Shaping a minibinder for zebrafish C2orf76

A tryptophan sits at the very end of our target, the UPF0538 protein C2orf76 homolog from Danio rerio. The site it belongs to also holds a run of prolines and several positive side chains.

Target: MMCDRAVLTVRLVRSFEHRNFKPLVFKDVNLDQTVDEFISFVKQDISVRAGLPPPFRKFDYDTLKIIHQAHGAKTNELVMSLEDDEKLILREGCRLRACGVANETELAFFKMTDYIKFKADPHSEW

Starting minibinder, 93 residues: QKLTEEQLKKLIDQYILSLYDRNDRKEFLSRVYKKYGDKFIKEIKKLVKKNAKYYKKEIKKDYKELIKKKDISKEEAKNYKKEVEEVIKILEN

A model of the two together, with the target as the first chain:
């Protein structure tokens, strides 16, 4: 079985501390494209995606990280590990497959500066 | 329980963001109720209503930008309009 075309879930993160997340499903994703190409594709898609509220469309997401969740529903899977950034954050210039992305992989898409601030003092308002 | 002005501002911003999605709004209000109580929910809504003209203008601006910048179908445009009208109703109530 060859996974040249994958189904990926991208969870848009506007806020870690307030848990402002929205999952998006992308079908027929070419895993041999680069991380940069995929980020550009996702940003283009969210700018025109029906049903996505404007505040989620205008936010400046810049970083993808593979979410470590062994089990659970997608809505309940919003807790992202703060560990293994070097392994799980997708590197620019890397191809998705080479970065460990496979069919049914879930990714968090967020602003790195927000993530750094959250890691320094990880707390939930809720 | 007293919040600082900055904490209150952040909660108001989160409330406004939540108005775009019915499930987000329900979850936000549930979280505020659990942490701060029902009295504080009424205070947030009162403050937002006091400034409703400003928020209504910003929401309409975002909608116009979305419609003009996108090659969207008539159906998509109708859905966005309905969504914007519902958010405005919530602000005014």
């Amino acid at each position: 079985m060859m996974c040249d075309r994958a189904v990926l879930t991208v969870r848009l993160v506007r806020s870690f501390e307030h848990r402002n997340f929205k999952p998006l499903v992308f079908k027929d994703v070419n895993l041999d494209q680069t991380v940069d190409e995929f980020i550009s594709f996702v940003k283009q898609d969210i700018s025109v995606r029906a049903g996505l509220p404007p505040p989620f469309r205008k936010f400046d997401y810049d970083t993808l990280k593979i979410i470590h969740q062994a089990h659970g529903a997608k809505t309940n899977e919003l807790v992202m590990s703060l560990e293994d950034d070097e392994k799980l954050i997708l590197r620019e210039g890397c191809r998705l497959r080479a970065c460990g992305v496979a069919n049914e992989t879930e990714l968090a898409f967020f602003k790195m500066t927000d993530y750094i601030k959250f890691k320094a003092d990880p707390h939930s308002e809720w | 329980q007293k919040l600082t002005e900055e904490q209150l501002k952040k909660l108001i911003d989160q409330y406004i963001l939540s108005l775009y999605d019915r499930n987000d709004r329900k979850e936000f209000l549930s979280r505020v109720y659990k942490k701060y109580g029902d009295k504080f929910i009424k205070e947030i809504k009162k403050l937002v209503k006091k400034n409703a003209k400003y928020y209504k203008k910003e929401i309409k601006k975002d909608y116009k930008e979305l419609i003009k910048k996108k090659d969207i179908s008539k159906e998509e445009a109708k859905n966005y309009k309905k969504e914007v009208e519902e958010v405005i109703k919530i602000l005014e109530n």

Every structure and binding outcome here is predicted, not measured. Each trial makes swaps in the incumbent, the best binder so far, and is compared with it.

Problem: In helix 1, binder Gln14 touches target His18 and Asn20, while binder Leu17 meets target Arg14, Asn20 and Pro55. The binder's loop residue Ile72 has no steady partner. Would Gln14Leu, Leu17Val and Ile72Phe make a stronger or weaker binder?

Solution: Stronger, by prediction, and all are kept. Leu14 adds target Trp126, Val17 rests on target Pro55 and Phe56, and Phe72 reaches target Val48. Extra nonpolar contact may help, though no swap can be credited alone.

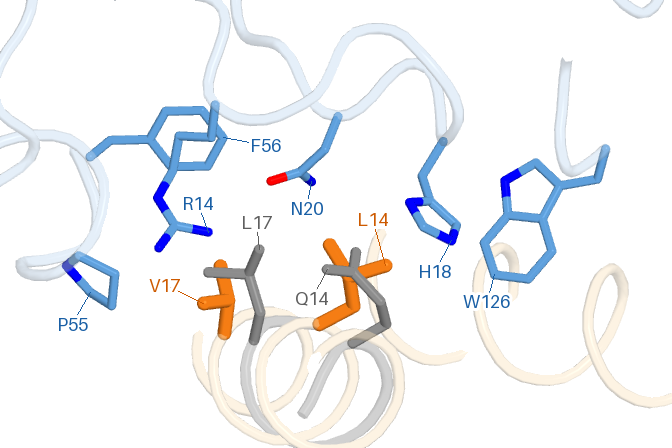
Leu17Val and Gln14Leu near target Asn20, Pro55 and Trp126, with old side chains gray, new ones orange and target residues blue. The close-ups each come from a single predicted structure, whose polar contacts are dashed; some don't hold up in repeat predictions, and the text doesn't count them.

Problem: Binder Leu14 lies against target His18, Asn20 and Trp126. Is Leu14His predicted to be the better binder?

Solution: No, predicted worse. Histidine keeps only Asn20, suggesting that a polar ring suits these aromatic neighbours less than leucine does.

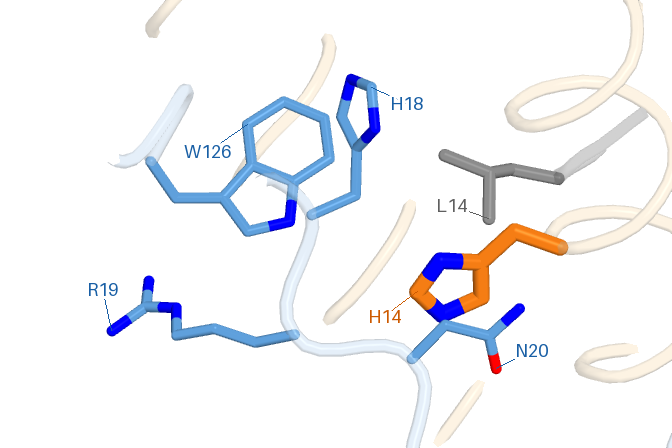
Leu14His beside target His18, Asn20 and Trp126.

Problem: Binder Tyr20, in helix 1, covers target Pro53, Pro54 and Pro55. Binder Leu66, in helix 3, touches target Arg57 and Lys58. With Tyr20Met and Leu66Glu, would binding remain the same?

Solution: No, predicted binding would fall sharply. The binder cannot be placed reliably, so there are no new contacts to interpret. Aromatic rings stack well on prolines, making the lost tyrosine a suspect.

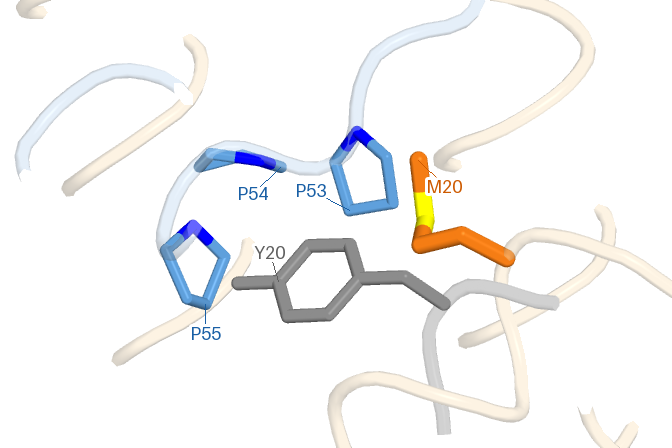
Tyr20Met with target Pro53, Pro54 and Pro55.

Problem: Binder Val17 touches target Pro55 and Phe56, and binder Phe28, in helix 2, meets target Trp126. Judge Val17Glu with Phe28Trp: does binding drop?

Solution: Yes, it drops in the model. The new glutamate pairs with target Arg14, but binder Asp13 loses that same salt bridge, and Trp28 only grazes Trp126. Burying a charge or enlarging the ring could be the cost.

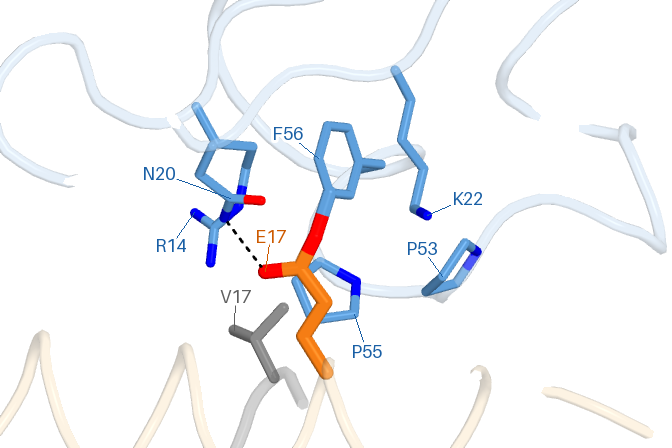
Val17Glu among target Arg14, Asn20, Pro55 and Phe56.

Problem: Binder Lys35, in helix 2, holds target Glu125 by a salt bridge and a backbone hydrogen bond. Binder Asp62, in helix 3, pairs with target Lys58. What happens to binding with Lys35His and Asp62Glu?

Solution: Predicted binding decreases. Glu62 keeps its salt bridge, but His35 leaves Glu125 for target Trp126. A shorter, mostly neutral histidine probably cannot replace lysine here.

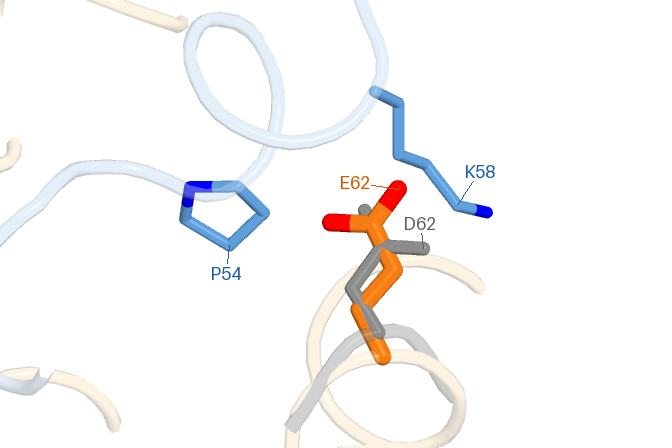
Asp62Glu near target Pro54 and Lys58, with the old binder laid onto the new pose.

Problem: Binder Leu14 contacts target His18, Asn20 and Trp126, and binder Glu65, in helix 3, pairs with target Lys58. Any binding penalty from Leu14Ile and Glu65Asp?

Solution: None predicted, and no bonus either, so the incumbent stays. Ile14 keeps His18 and Asn20 but loses Trp126, and the shorter Asp65 loses Lys58. Those lost contacts appear dispensable.

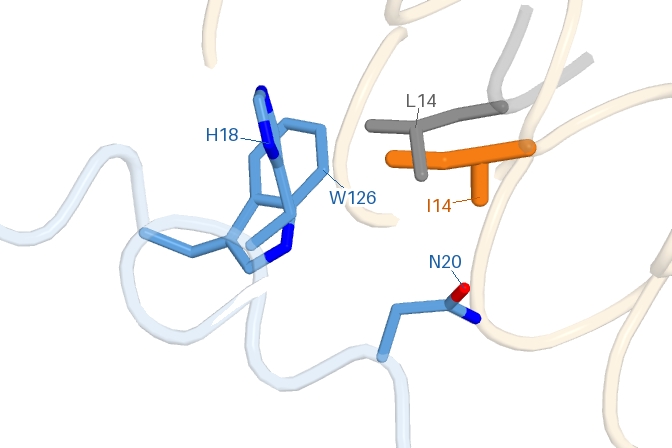
Leu14Ile beside target His18, Asn20 and Trp126.

Problem: Binder Tyr80, in helix 4, leans on target Arg57 and hydrogen-bonds to it. Would Tyr80Leu make a stronger or weaker binder?

Solution: Slightly stronger in the prediction, and it is kept. Leu80 touches target Pro54 instead, whose nonpolar ring plausibly suits it.

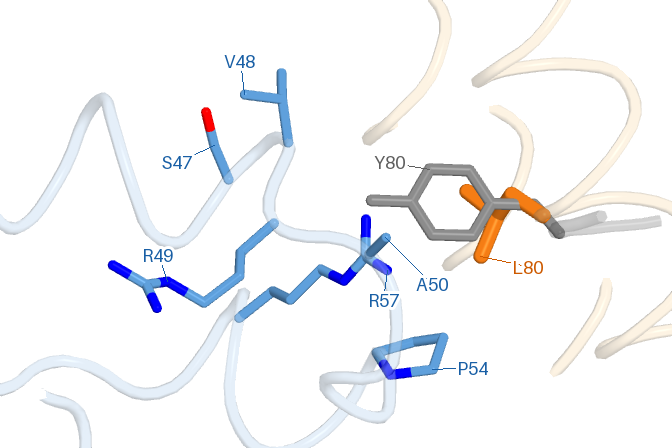
Tyr80Leu near target Pro54 and Arg57.

Problem: Binder Tyr20 still spans target Pro53, Pro54 and Pro55. Is Tyr20Val predicted to bind better?

Solution: No, predicted worse. Valine reaches only Pro53, apparently too small to cover the surface the ring did.

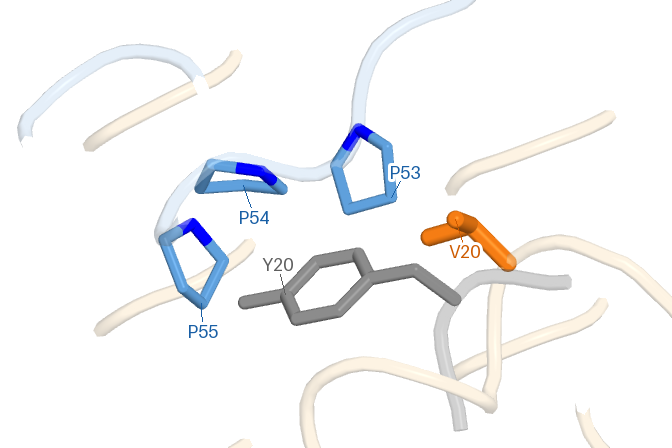
Tyr20Val with target Pro53, Pro54 and Pro55.

Problem: Binder Leu66 now touches target Pro54, Arg57 and Lys58. If Leu66Tyr were the only difference, would binding remain the same?

Solution: Yes, about the same in the model, and leucine stays. Tyrosine keeps Arg57 and hydrogen-bonds to the backbone of target Val48, while binder Phe72 loses Val48. Gains and losses may cancel.

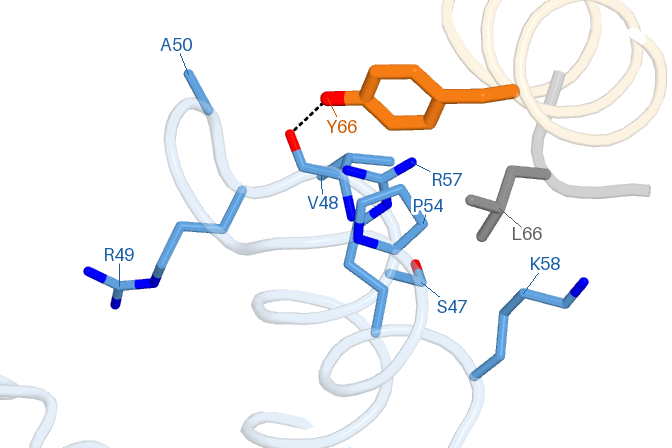
Leu66Tyr among target Val48, Pro54, Arg57 and Lys58.

Problem: Binder Leu8, in helix 1, and Lys78, in helix 4, make no lasting target contact. With Leu8Met and Lys78Glu, does binding drop?

Solution: No, predicted binding holds steady. Neither new side chain engages the target, which likely explains it, and neither is kept.

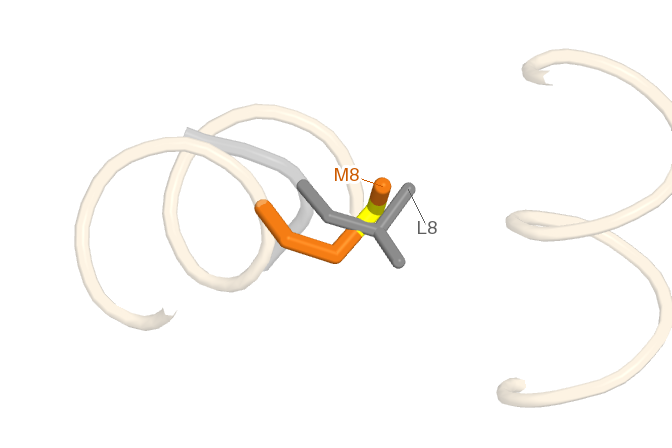
Leu8Met, with no target residue close enough to draw.

Problem: Binder Leu11, in helix 1, and Arg31, in helix 2, both press on target Trp126. Arg31 also hydrogen-bonds to the backbone of target His18, though it lies near the like charge of target Arg19. What happens with Leu11Thr and Arg31Trp?

Solution: Predicted binding decreases greatly, leaving no trustworthy model of the complex. Disturbing the cradle around Trp126 probably outweighs any relief from repulsion, but the swaps cannot be separated.

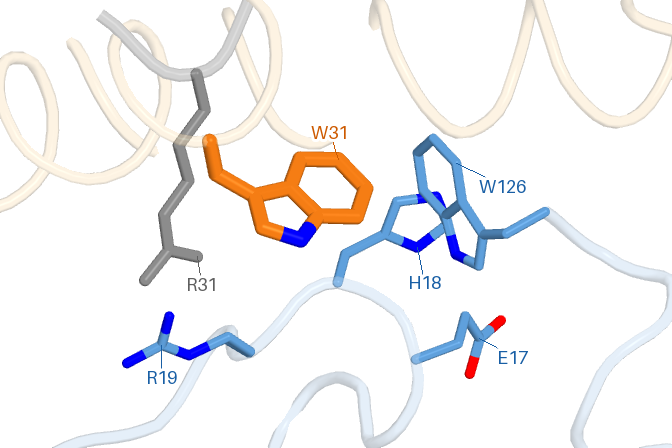
Arg31Trp with target His18, Arg19 and Trp126.

Problem: Binder Glu76, in helix 4, only brushes target Val48. Any binding penalty from Glu76Asn?

Solution: None; it is a predicted bonus, and joins the incumbent. Asn76 hydrogen-bonds to the Val48 backbone and touches target Ala50. Its amide can donate a hydrogen bond where glutamate cannot, a likely source of the gain.

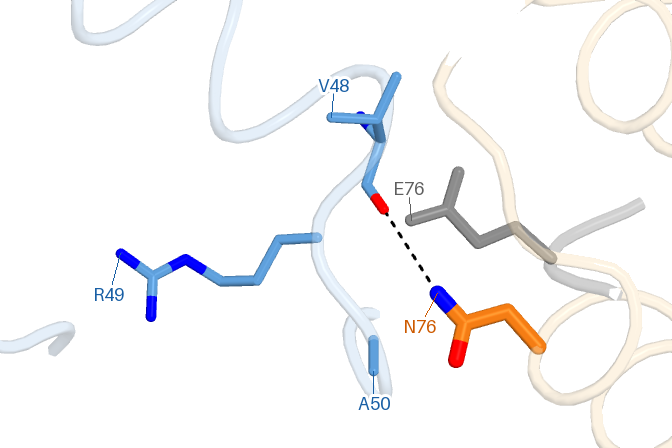
Glu76Asn beside target Val48, Arg49 and Ala50.

Problem: Binder Phe72 rests on target Val48. Would Phe72Tyr make a stronger or weaker binder?

Solution: Neither; it is predicted comparable and is not kept. Tyrosine adds a hydrogen bond to target Arg57, but binder Asn76 loses its bond to Val48, perhaps an even trade.

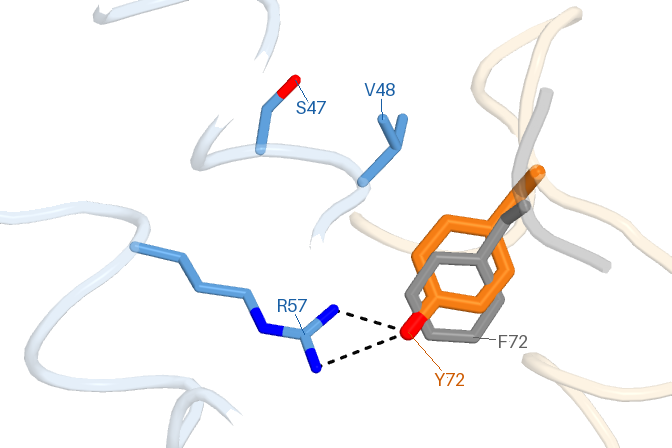
Phe72Tyr near target Ser47, Val48 and Arg57.

Problem: Binder Leu66 lies against target Pro54 and Arg57. Is Leu66Glu alone predicted to be the better binder?

Solution: No, predicted comparable, so leucine stays. Glutamate keeps both partners and forms a salt bridge with Arg57. This points to Tyr20Met as the trouble in their earlier pairing, although the incumbent has since changed.

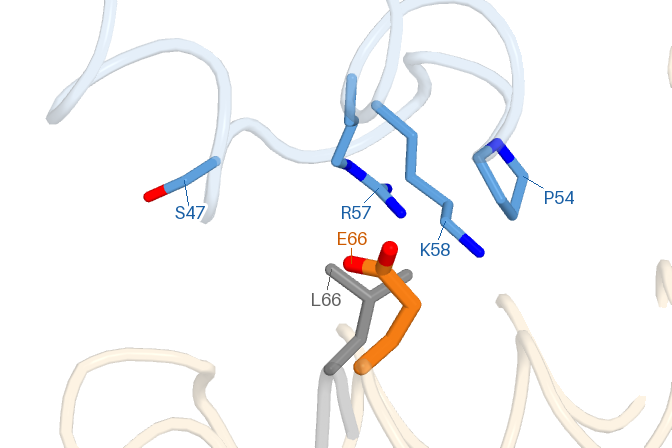
Leu66Glu near target Pro54, Arg57 and Lys58.

Problem: Binder Lys64, in helix 3, and Val84, in helix 4, have no steady target partners. With Lys64Asp and Val84Thr, would binding remain the same?

Solution: No, it is predicted to increase, and both carry forward. Neither gains a target contact, so contacts do not explain the result. A more negative binder might suit this positively charged site.

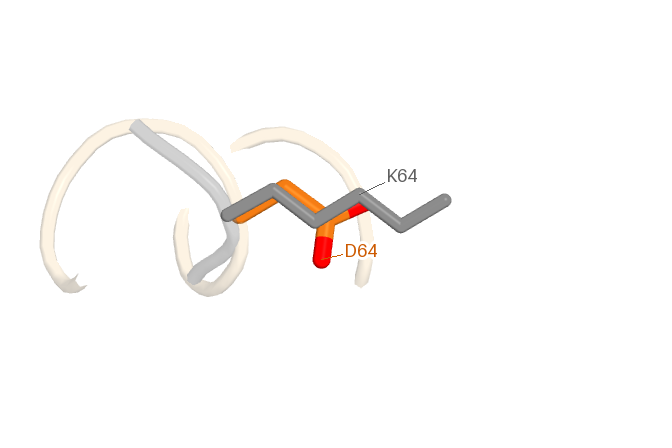
Lys64Asp, with no target residue near enough to show.

Problem: Binder Lys10, in helix 1, touches target His18. Binder Asp62 pairs with target Lys58, and binder Phe72 meets target Val48 and Arg57. Judge Lys10Glu, Asp62Leu and Phe72Ile: does binding drop?

Solution: Yes, predicted binding drops steeply. Glu10 merely skims target His18 and Lys117, Leu62 gains proline contacts but forfeits the salt bridge, and Ile72 loses Arg57. Any of these losses could contribute.

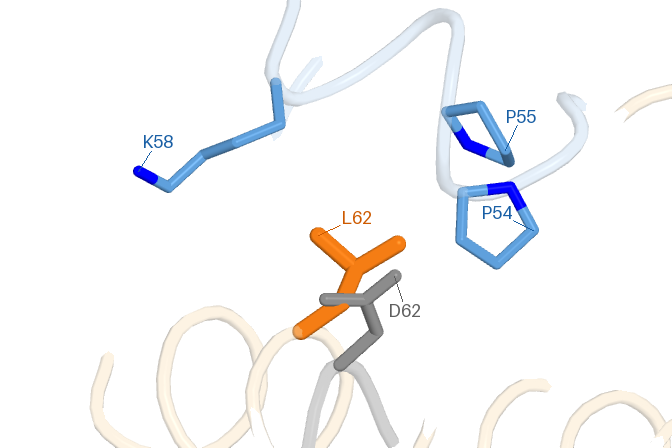
Asp62Leu beside target Pro54, Pro55 and Lys58.

Problem: Binder Asp71, in the loop before helix 4, touches target Val48. What happens to binding with Asp71Val?

Solution: Modelled binding decreases sharply. Valine still meets Val48, but binder Lys69 loses target Ser47, binder Asn76 loses its hydrogen bond, and binder Leu80 leaves target Pro54. Aspartate may support a loop shape that positions them.

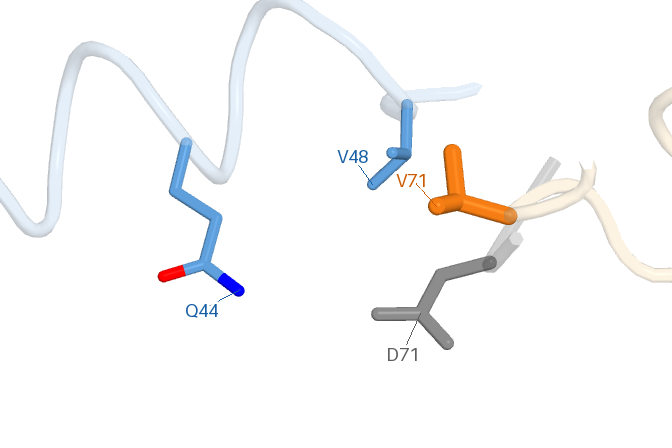
Asp71Val near target Gln44 and Val48.

Problem: Binder Lys45, in helix 3, has no regular contact with the target. Any binding penalty from Lys45Glu?

Solution: None predicted, and no bonus, so the incumbent stands. Glu45 finds no partner either, suggesting that added negative charge does not help everywhere.

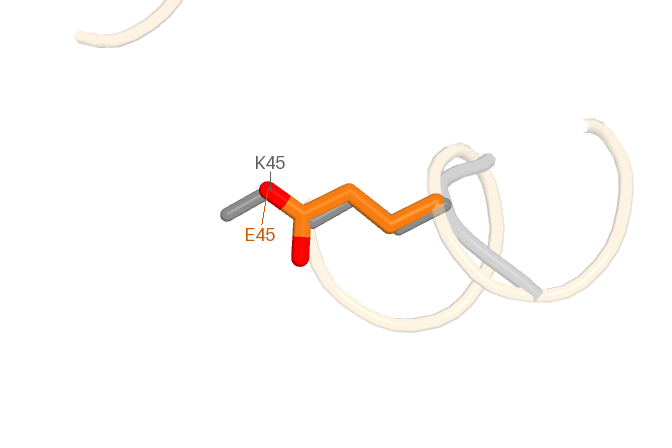
Lys45Glu, with no target residue within drawing range.

The overall best design carries Gln14Leu, Leu17Val, Lys64Asp, Ile72Phe, Glu76Asn, Tyr80Leu and Val84Thr. It is predicted to bind far better than the start, with a confidently modelled interface.

Final design: QKLTEEQLKKLIDLYIVSLYDRNDRKEFLSRVYKKYGDKFIKEIKKLVKKNAKYYKKEIKKDYDELIKKKDFSKENAKNLKKETEEVIKILEN

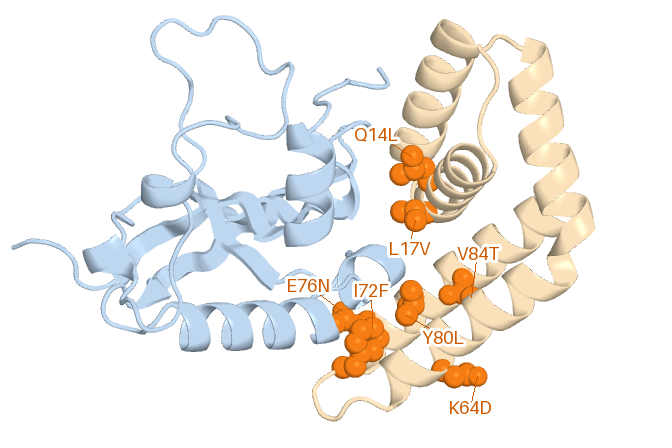
The final complex, with the target pale blue, the binder pale orange and side chains that differ from the start as orange spheres.

The predictions favor a binder that cradles target Trp126 with Leu11, Phe28, Arg31 and Val32, and covers the target's prolines with a broad ring at position 20 and nonpolar Val17 and Leu80. Binder position 14 does well with leucine or isoleucine. Around these patches, binder Asp13, Lys35 and Asp62 meet opposite charges on target Arg14, Glu125 and Lys58. Near target Val48, the favored binder residues are Asp71, an aromatic ring at 72 and a hydrogen-bonding asparagine at 76, while position 66 tolerates varied chemistry.

The predictions argue against histidine at binder position 14 and valine at 20 or 71. Less certainly, since these swaps came in groups, they disfavor a charge at 17, a remodelled tryptophan cradle, and removing the charges at 35 and 62.